Reading the interface between a minibinder and ribosomal protein eS24

The target is small ribosomal subunit protein eS24 from Nanoarchaeota, or possibly one domain of it: MEINIINREKNELFNREELVVKIDHKNEATPKRDDIKSKVAAMVGKDDKLVVVRKIITEYGKQSSKAYINVYDDQNLLLKLEPKHILKRNKIIQ

The starting design is an 88-residue minibinder: DALDRFIDILERLREQDGGDSAEIIEKKLKVLRKYKRSVERGEEPDRRVQRNILEIIAERLEKIPGDSRFARKLIRELKEITRLAKEQ

The site on the target includes a loop bearing Leu13 and Phe14, a helical stretch with Leu79, Lys80 and Leu81, and the turn through Glu82 and Pro83 to Lys84. Charged strand residues, including Glu18 and Arg54, lie nearby. The binder faces this surface with its second and third helices and the loop between them.

Every structure and binding outcome here comes from computation, and nothing has been measured. Each mutant is compared with the parent sequence, meaning the best design up to that point.

What does Ser38Glu do in the binder's second helix, where the serine has no steady contact with the target? It is predicted to destabilize the complex. The glutamate finds no partner either. Elsewhere, binder Arg48 sits close to the like charge of target Lys84, and binder Ile53 loses its packing on target Leu81. Any effect of the mutation therefore seems indirect.

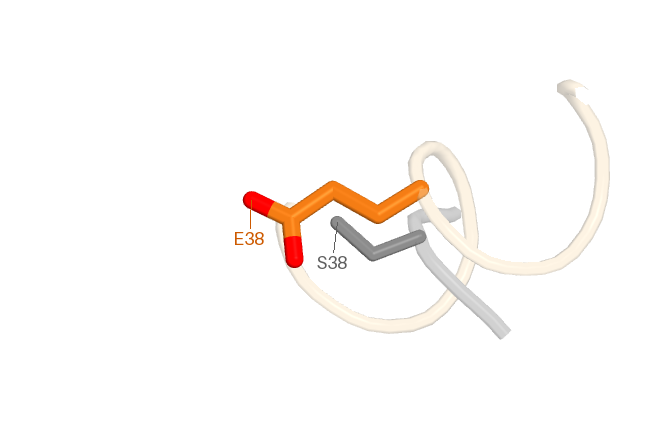
Ser38Glu, with the old side chain gray and the new one orange; target residues are blue in these close-ups, but none is near enough to appear here. Dashes in these pictures mark polar contacts in a single prediction; the discussion ignores those that don't recur across predictions.

Binder Asp46, in the loop, rests against target Pro83 and hydrogen-bonds to the backbone of Lys84. How does Asp46Gly fare? The modelled interaction gets much weaker, and the binder has no reliable placement on the target. Glycine removes the side chain and loosens the backbone, so it probably costs the loop both an anchor and some of its shape.

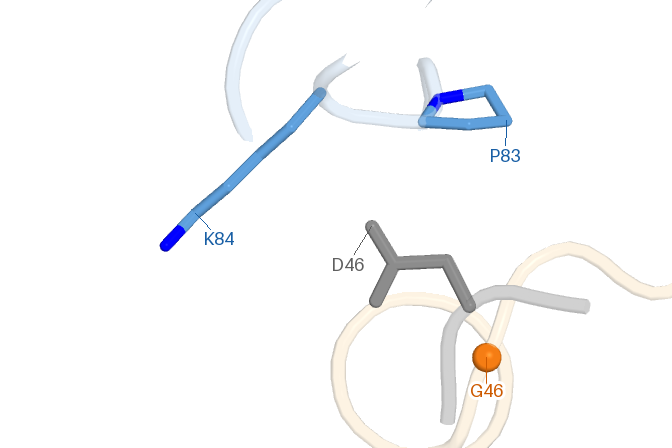
Asp46Gly beside target Pro83 and Lys84.

In the binder's third helix, Arg48 hydrogen-bonds to the backbone of target Leu79 and Glu82. What happens when Arg48Glu reverses its charge? The mutant is a poorer predicted binder. Glu48 forms a salt bridge with target Lys84, but the arginine's hydrogen bonds are gone, as is the one from binder Asp46 to Lys84. Arginine can donate to backbone carbonyls and glutamate cannot, and an exposed salt bridge is apparently too little compensation.

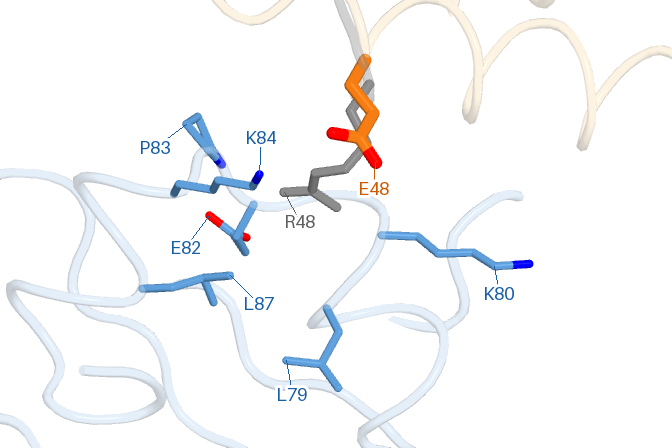
Arg48Glu among target Leu79, Lys80, Glu82, Pro83, Lys84 and Leu87.

What about Glu44Tyr, which replaces a binder loop residue that forms a salt bridge with target Arg54? This mutation is expected to reduce affinity sharply. No bound arrangement is predicted with confidence. Tyrosine is neutral and bulky, so the likely costs are the lost charge pairing and the difficulty of fitting a ring in its place.

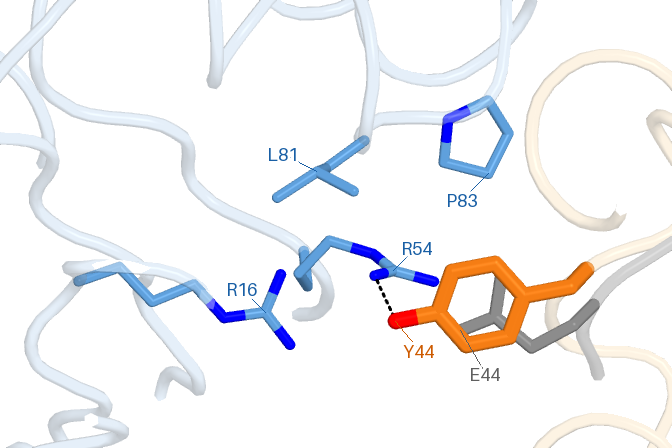
Glu44Tyr with target Arg16, Arg54, Leu81 and Pro83.

How does Arg48His compare with the binder arginine that bonds to the backbone of target Leu79 and Glu82? It is predicted to destabilize the complex severely, leaving the binder's position uncertain. Histidine can donate a hydrogen bond, but it is shorter, more rigid and mostly uncharged, and it probably cannot reach the same backbone groups.

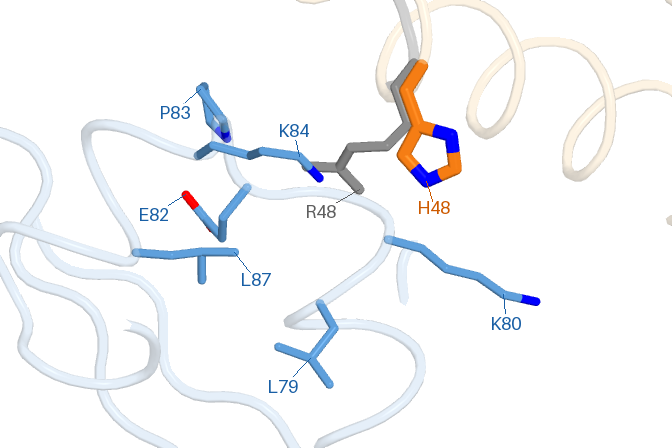
Arg48His near target Leu79, Lys80, Glu82, Pro83, Lys84 and Leu87.

And what if Arg48Ala trims that same hydrogen-bonding side chain to a methyl group? The modelled interaction weakens, though less than with histidine. Ala48 makes no lasting contact with the target. Glutamate, histidine and alanine all fall short, which suggests that arginine's long reach and donor groups matter. The contacts do not explain why histidine does worst.

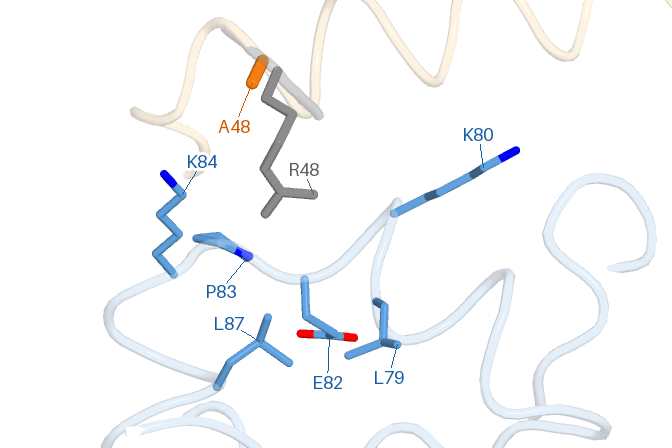
Arg48Ala with target Leu79, Lys80, Glu82, Pro83, Lys84 and Leu87.

Binder Val49, in the third helix, packs against target Leu81. What is the effect of the slightly larger side chain in Val49Leu? The mutant is a far poorer predicted binder, with no dependable docking geometry. Both residues are hydrophobic, so shape is the likely issue: leucine branches farther from the backbone and may push the helix away from the target.

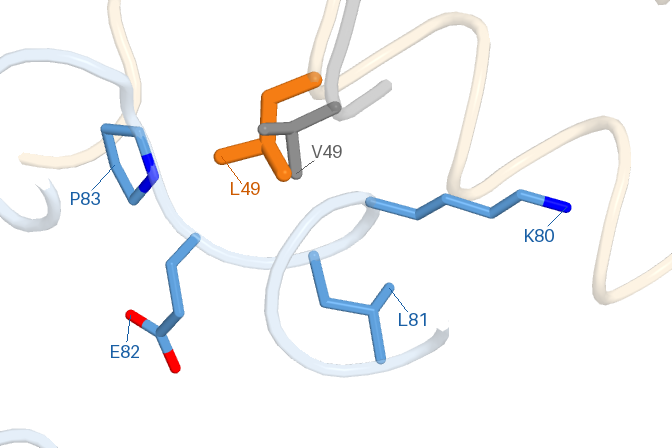
Val49Leu facing target Lys80, Leu81, Glu82 and Pro83.

One helical turn along, binder Asn52 lies against target Lys80 and hydrogen-bonds to its backbone. What follows from Asn52Trp? Expected affinity drops steeply, and the prediction settles on no convincing complex. A large indole ring is unlikely to reproduce the hydrogen bond of a small amide, and it may also crowd the surface.

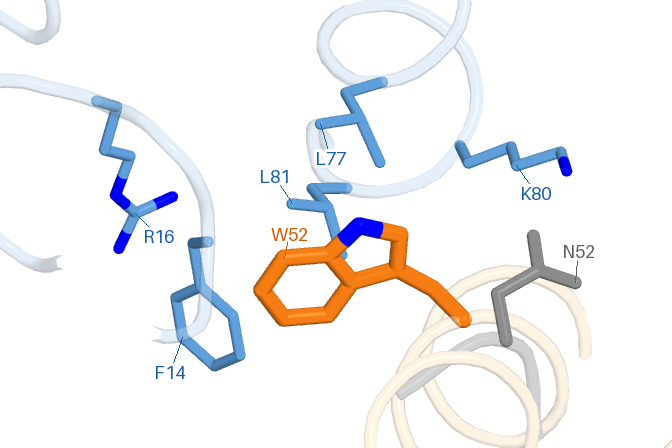
Asn52Trp, laid onto the parent's pose, with target Phe14, Arg16, Leu77, Lys80 and Leu81.

Binder Pro45 sits in the loop between Glu44 and Asp46 and has no steady target contact. What does Pro45Asp change? It is predicted to stabilize the complex, and this mutant becomes the parent sequence. Asp45 only grazes target His85, which hardly explains the gain. Replacing proline may let the loop position its neighbours better, and another negative charge may suit a surface that carries Arg54 and Lys84.

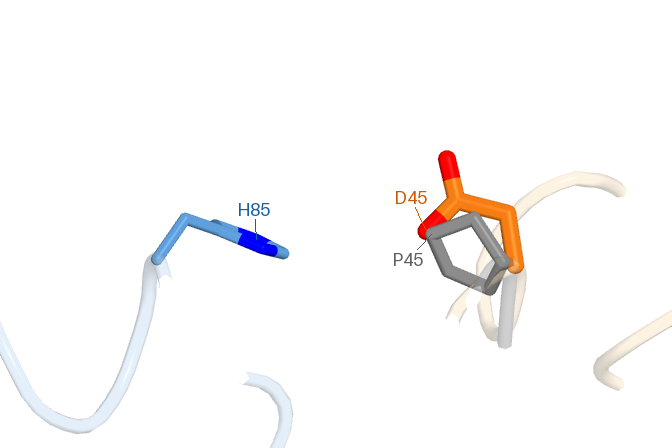
Pro45Asp next to target His85.

With Asp45 in place, binder Ser38 still has no steady partner on the target. How does Ser38Glu behave in this background? It again gives a poorer predicted binder. Glu38 stays out of contact, and this time no other contacts shift. The cost may arise within the binder itself, but the interface offers no explanation.

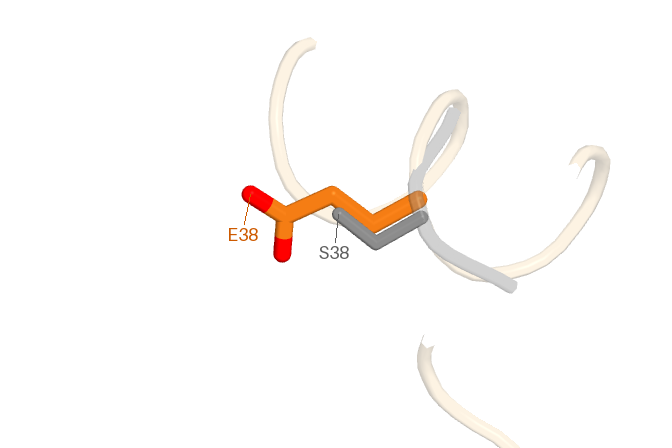
Ser38Glu in the new parent, with no target residue close enough to draw.

In the current parent sequence, binder Val49 nestles against target Leu81, Glu82 and Pro83. What does Val49Phe make of this spot? The modelled interaction becomes far weaker, and the binder cannot be placed with confidence. Together with the leucine result, this suggests a snug space that fits valine and has little room for more.

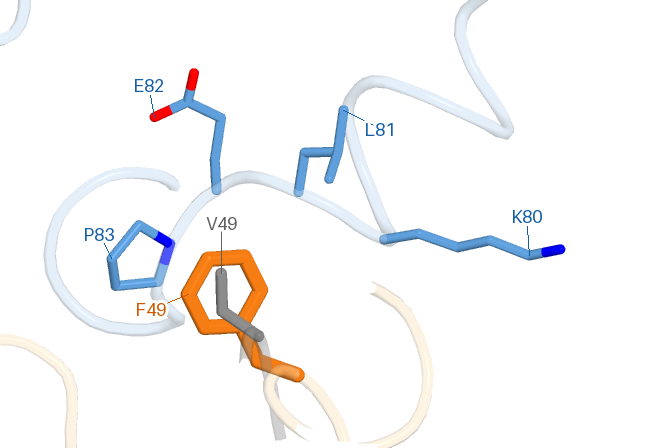
Val49Phe facing target Lys80, Leu81, Glu82 and Pro83.

Binder Lys28, in the second helix, packs against target Leu13. What comes of Lys28Met? The mutation is expected to enhance affinity, and it joins Asp45 in the parent sequence. Met28 makes only marginal contact with Leu13, so tighter packing does not account for the result. Possibly an uncharged side chain is easier to accommodate beside a hydrophobic patch than lysine's charged tip.

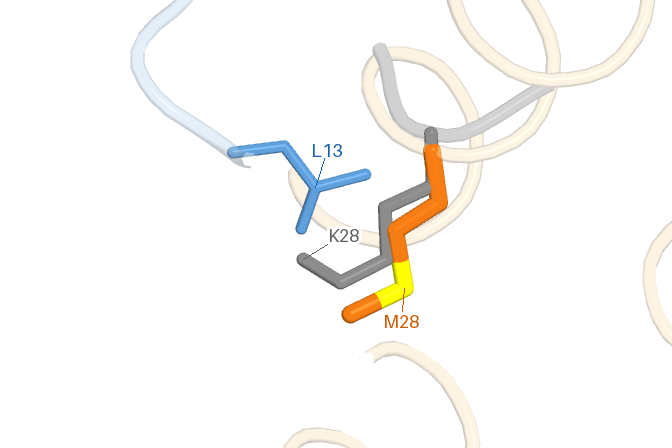
Lys28Met beside target Leu13.

Also in the second helix, binder Lys34 forms a salt bridge with target Glu18 in this parent. Does Lys34Arg make a difference? Predicted affinity is essentially unchanged, and the parent keeps its lysine. Arg34 makes the same salt bridge, while binder Arg60 picks up a hydrogen bond to the backbone of target Glu12. Either positive side chain seems adequate opposite Glu18.

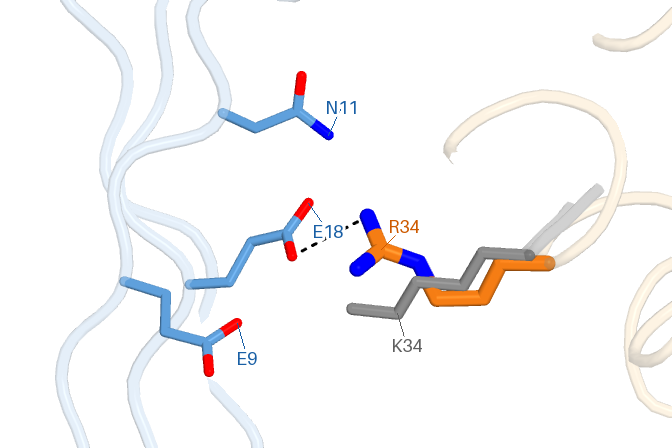
Lys34Arg near target Glu9, Asn11 and Glu18.

Binder Ile53, in the third helix, packs on both Phe14 and Leu81 of the target. How does the interface respond to Ile53Trp? The mutation is predicted to destabilize the complex greatly. Yet Trp53 touches the same residues, and binder Met28 and Ile56 gain packing on target Leu13 and Phe14, respectively. The contacts alone do not explain the loss. The large ring may strain the fit at the centre of the site, a reminder that more contact need not mean a better fit.

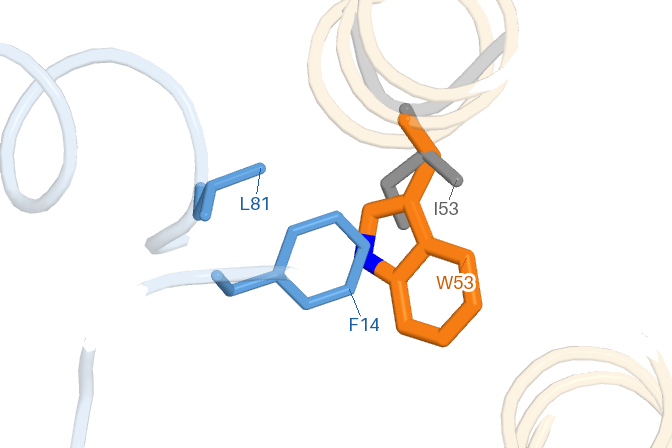
Ile53Trp against target Phe14 and Leu81.

What does Asn52Asp do to the binder residue that packs on target Lys80 and hydrogen-bonds to its backbone? The mutant is a much poorer predicted binder. Asp52 still touches Lys80, but the hydrogen bond disappears. Binder Arg48 also loses its packing against target Lys84, while Met28 settles onto target Leu13. Aspartate is about the size of asparagine but lacks its NH2 donor. Along with the tryptophan result, this points to a need for a small side chain that can donate a hydrogen bond.

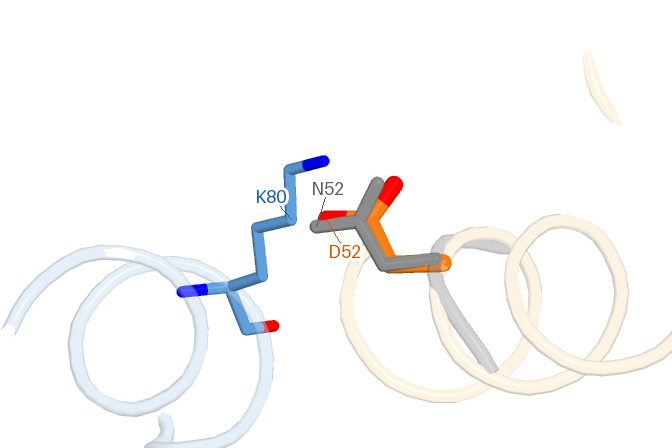
Asn52Asp beside target Lys80.

Farther along the third helix, binder Arg60 lies against target Leu13 and hydrogen-bonds to its backbone. What is the result of Arg60His? The modelled interaction is about as strong as before, and the mutation is not carried forward. His60 keeps the packing without the hydrogen bond. That bond appears dispensable, perhaps because water can replace it at the rim of the interface.

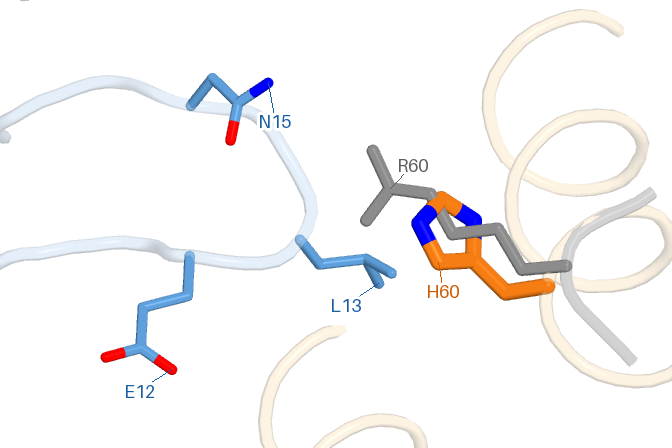
Arg60His with target Glu12, Leu13 and Asn15.

Binder Ile56, in the same helix, packs against target Leu81. How does its isomer perform in Ile56Leu? Expected affinity stays about level, so isoleucine remains. Leu56 packs on target Leu13, Phe14 and Leu77 instead of Leu81. It seems to trade one hydrophobic contact surface for another of similar value.

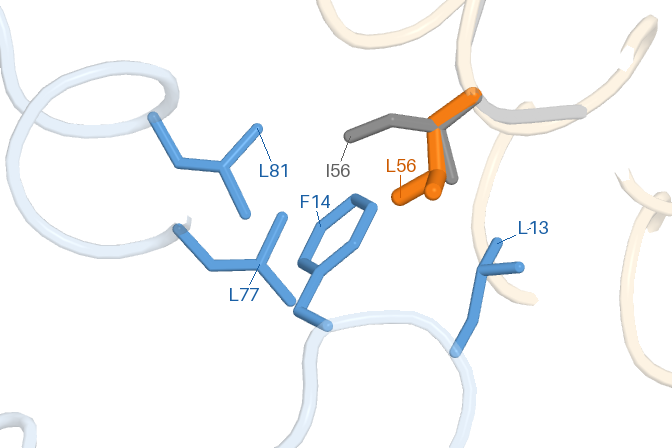
Ile56Leu among target Leu13, Phe14, Leu77 and Leu81.

What happens when Arg60Leu puts a purely hydrophobic residue in place of the binder arginine that packs and hydrogen-bonds at target Leu13? The complex is predicted to be about as stable as before, and the parent sequence stands. Leu60 just brushes Leu13, and binder Ile57 loses its packing there. Meanwhile, binder Met28 packs on Leu13 and binder Glu43 forms a salt bridge with target Lys55. These changes may offset one another, and as with histidine, the arginine's hydrogen bond seems optional.

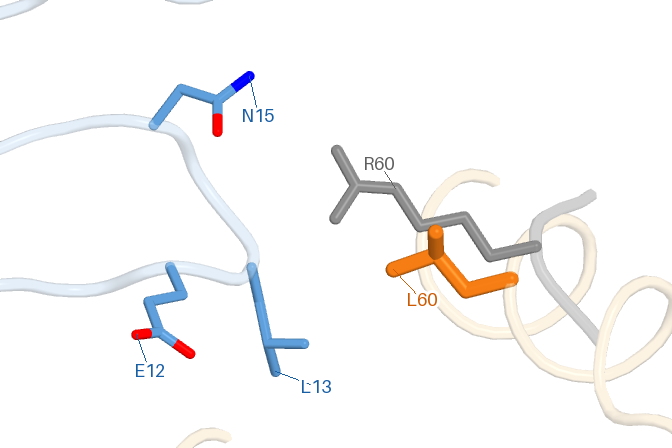
Arg60Leu with target Glu12, Leu13 and Asn15.

The best design overall carries Pro45Asp and Lys28Met. It is a far better predicted binder than the starting design, and its interface is modelled with confidence: DALDRFIDILERLREQDGGDSAEIIEKMLKVLRKYKRSVERGEEDDRRVQRNILEIIAERLEKIPGDSRFARKLIRELKEITRLAKEQ

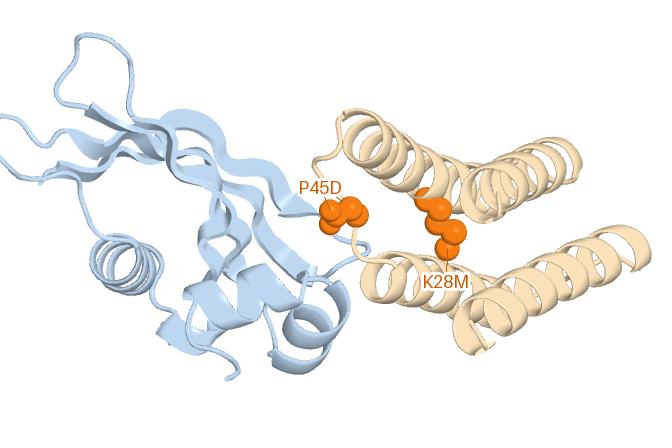
The whole final complex, with the target pale blue, the binder pale orange and the changed side chains, Met28 and Asp45, as orange spheres.

The predictions favor a binder that covers the target's Leu13, Phe14 and Leu81 with hydrophobic side chains of modest size. Binder Val49 and Ile53 are central, and every enlargement tried there is predicted to be very costly. Val31, Ile56 and Ile57 complete the patch, with leucine also acceptable at 56.

Around this patch, the predictions favor polar groups matched to the target's exposed backbone: a long arginine donor at binder position 48 for Leu79 and Glu82, a small amide at 52 for Lys80, and aspartate at 46 for Lys84. They also favor glutamate at 44 opposite target Arg54, while lysine or arginine serves at 34 opposite Glu18. Position 60 accepts arginine, histidine or leucine.

The predicted gains come at the margins, from aspartate at 45 and methionine at 28, neither of which touches the target much. The changes to avoid are added bulk at 49, 52 or 53, loss of the polar anchors at 44, 46, 48 or 52, even with a charge that looks complementary, and glutamate at 38.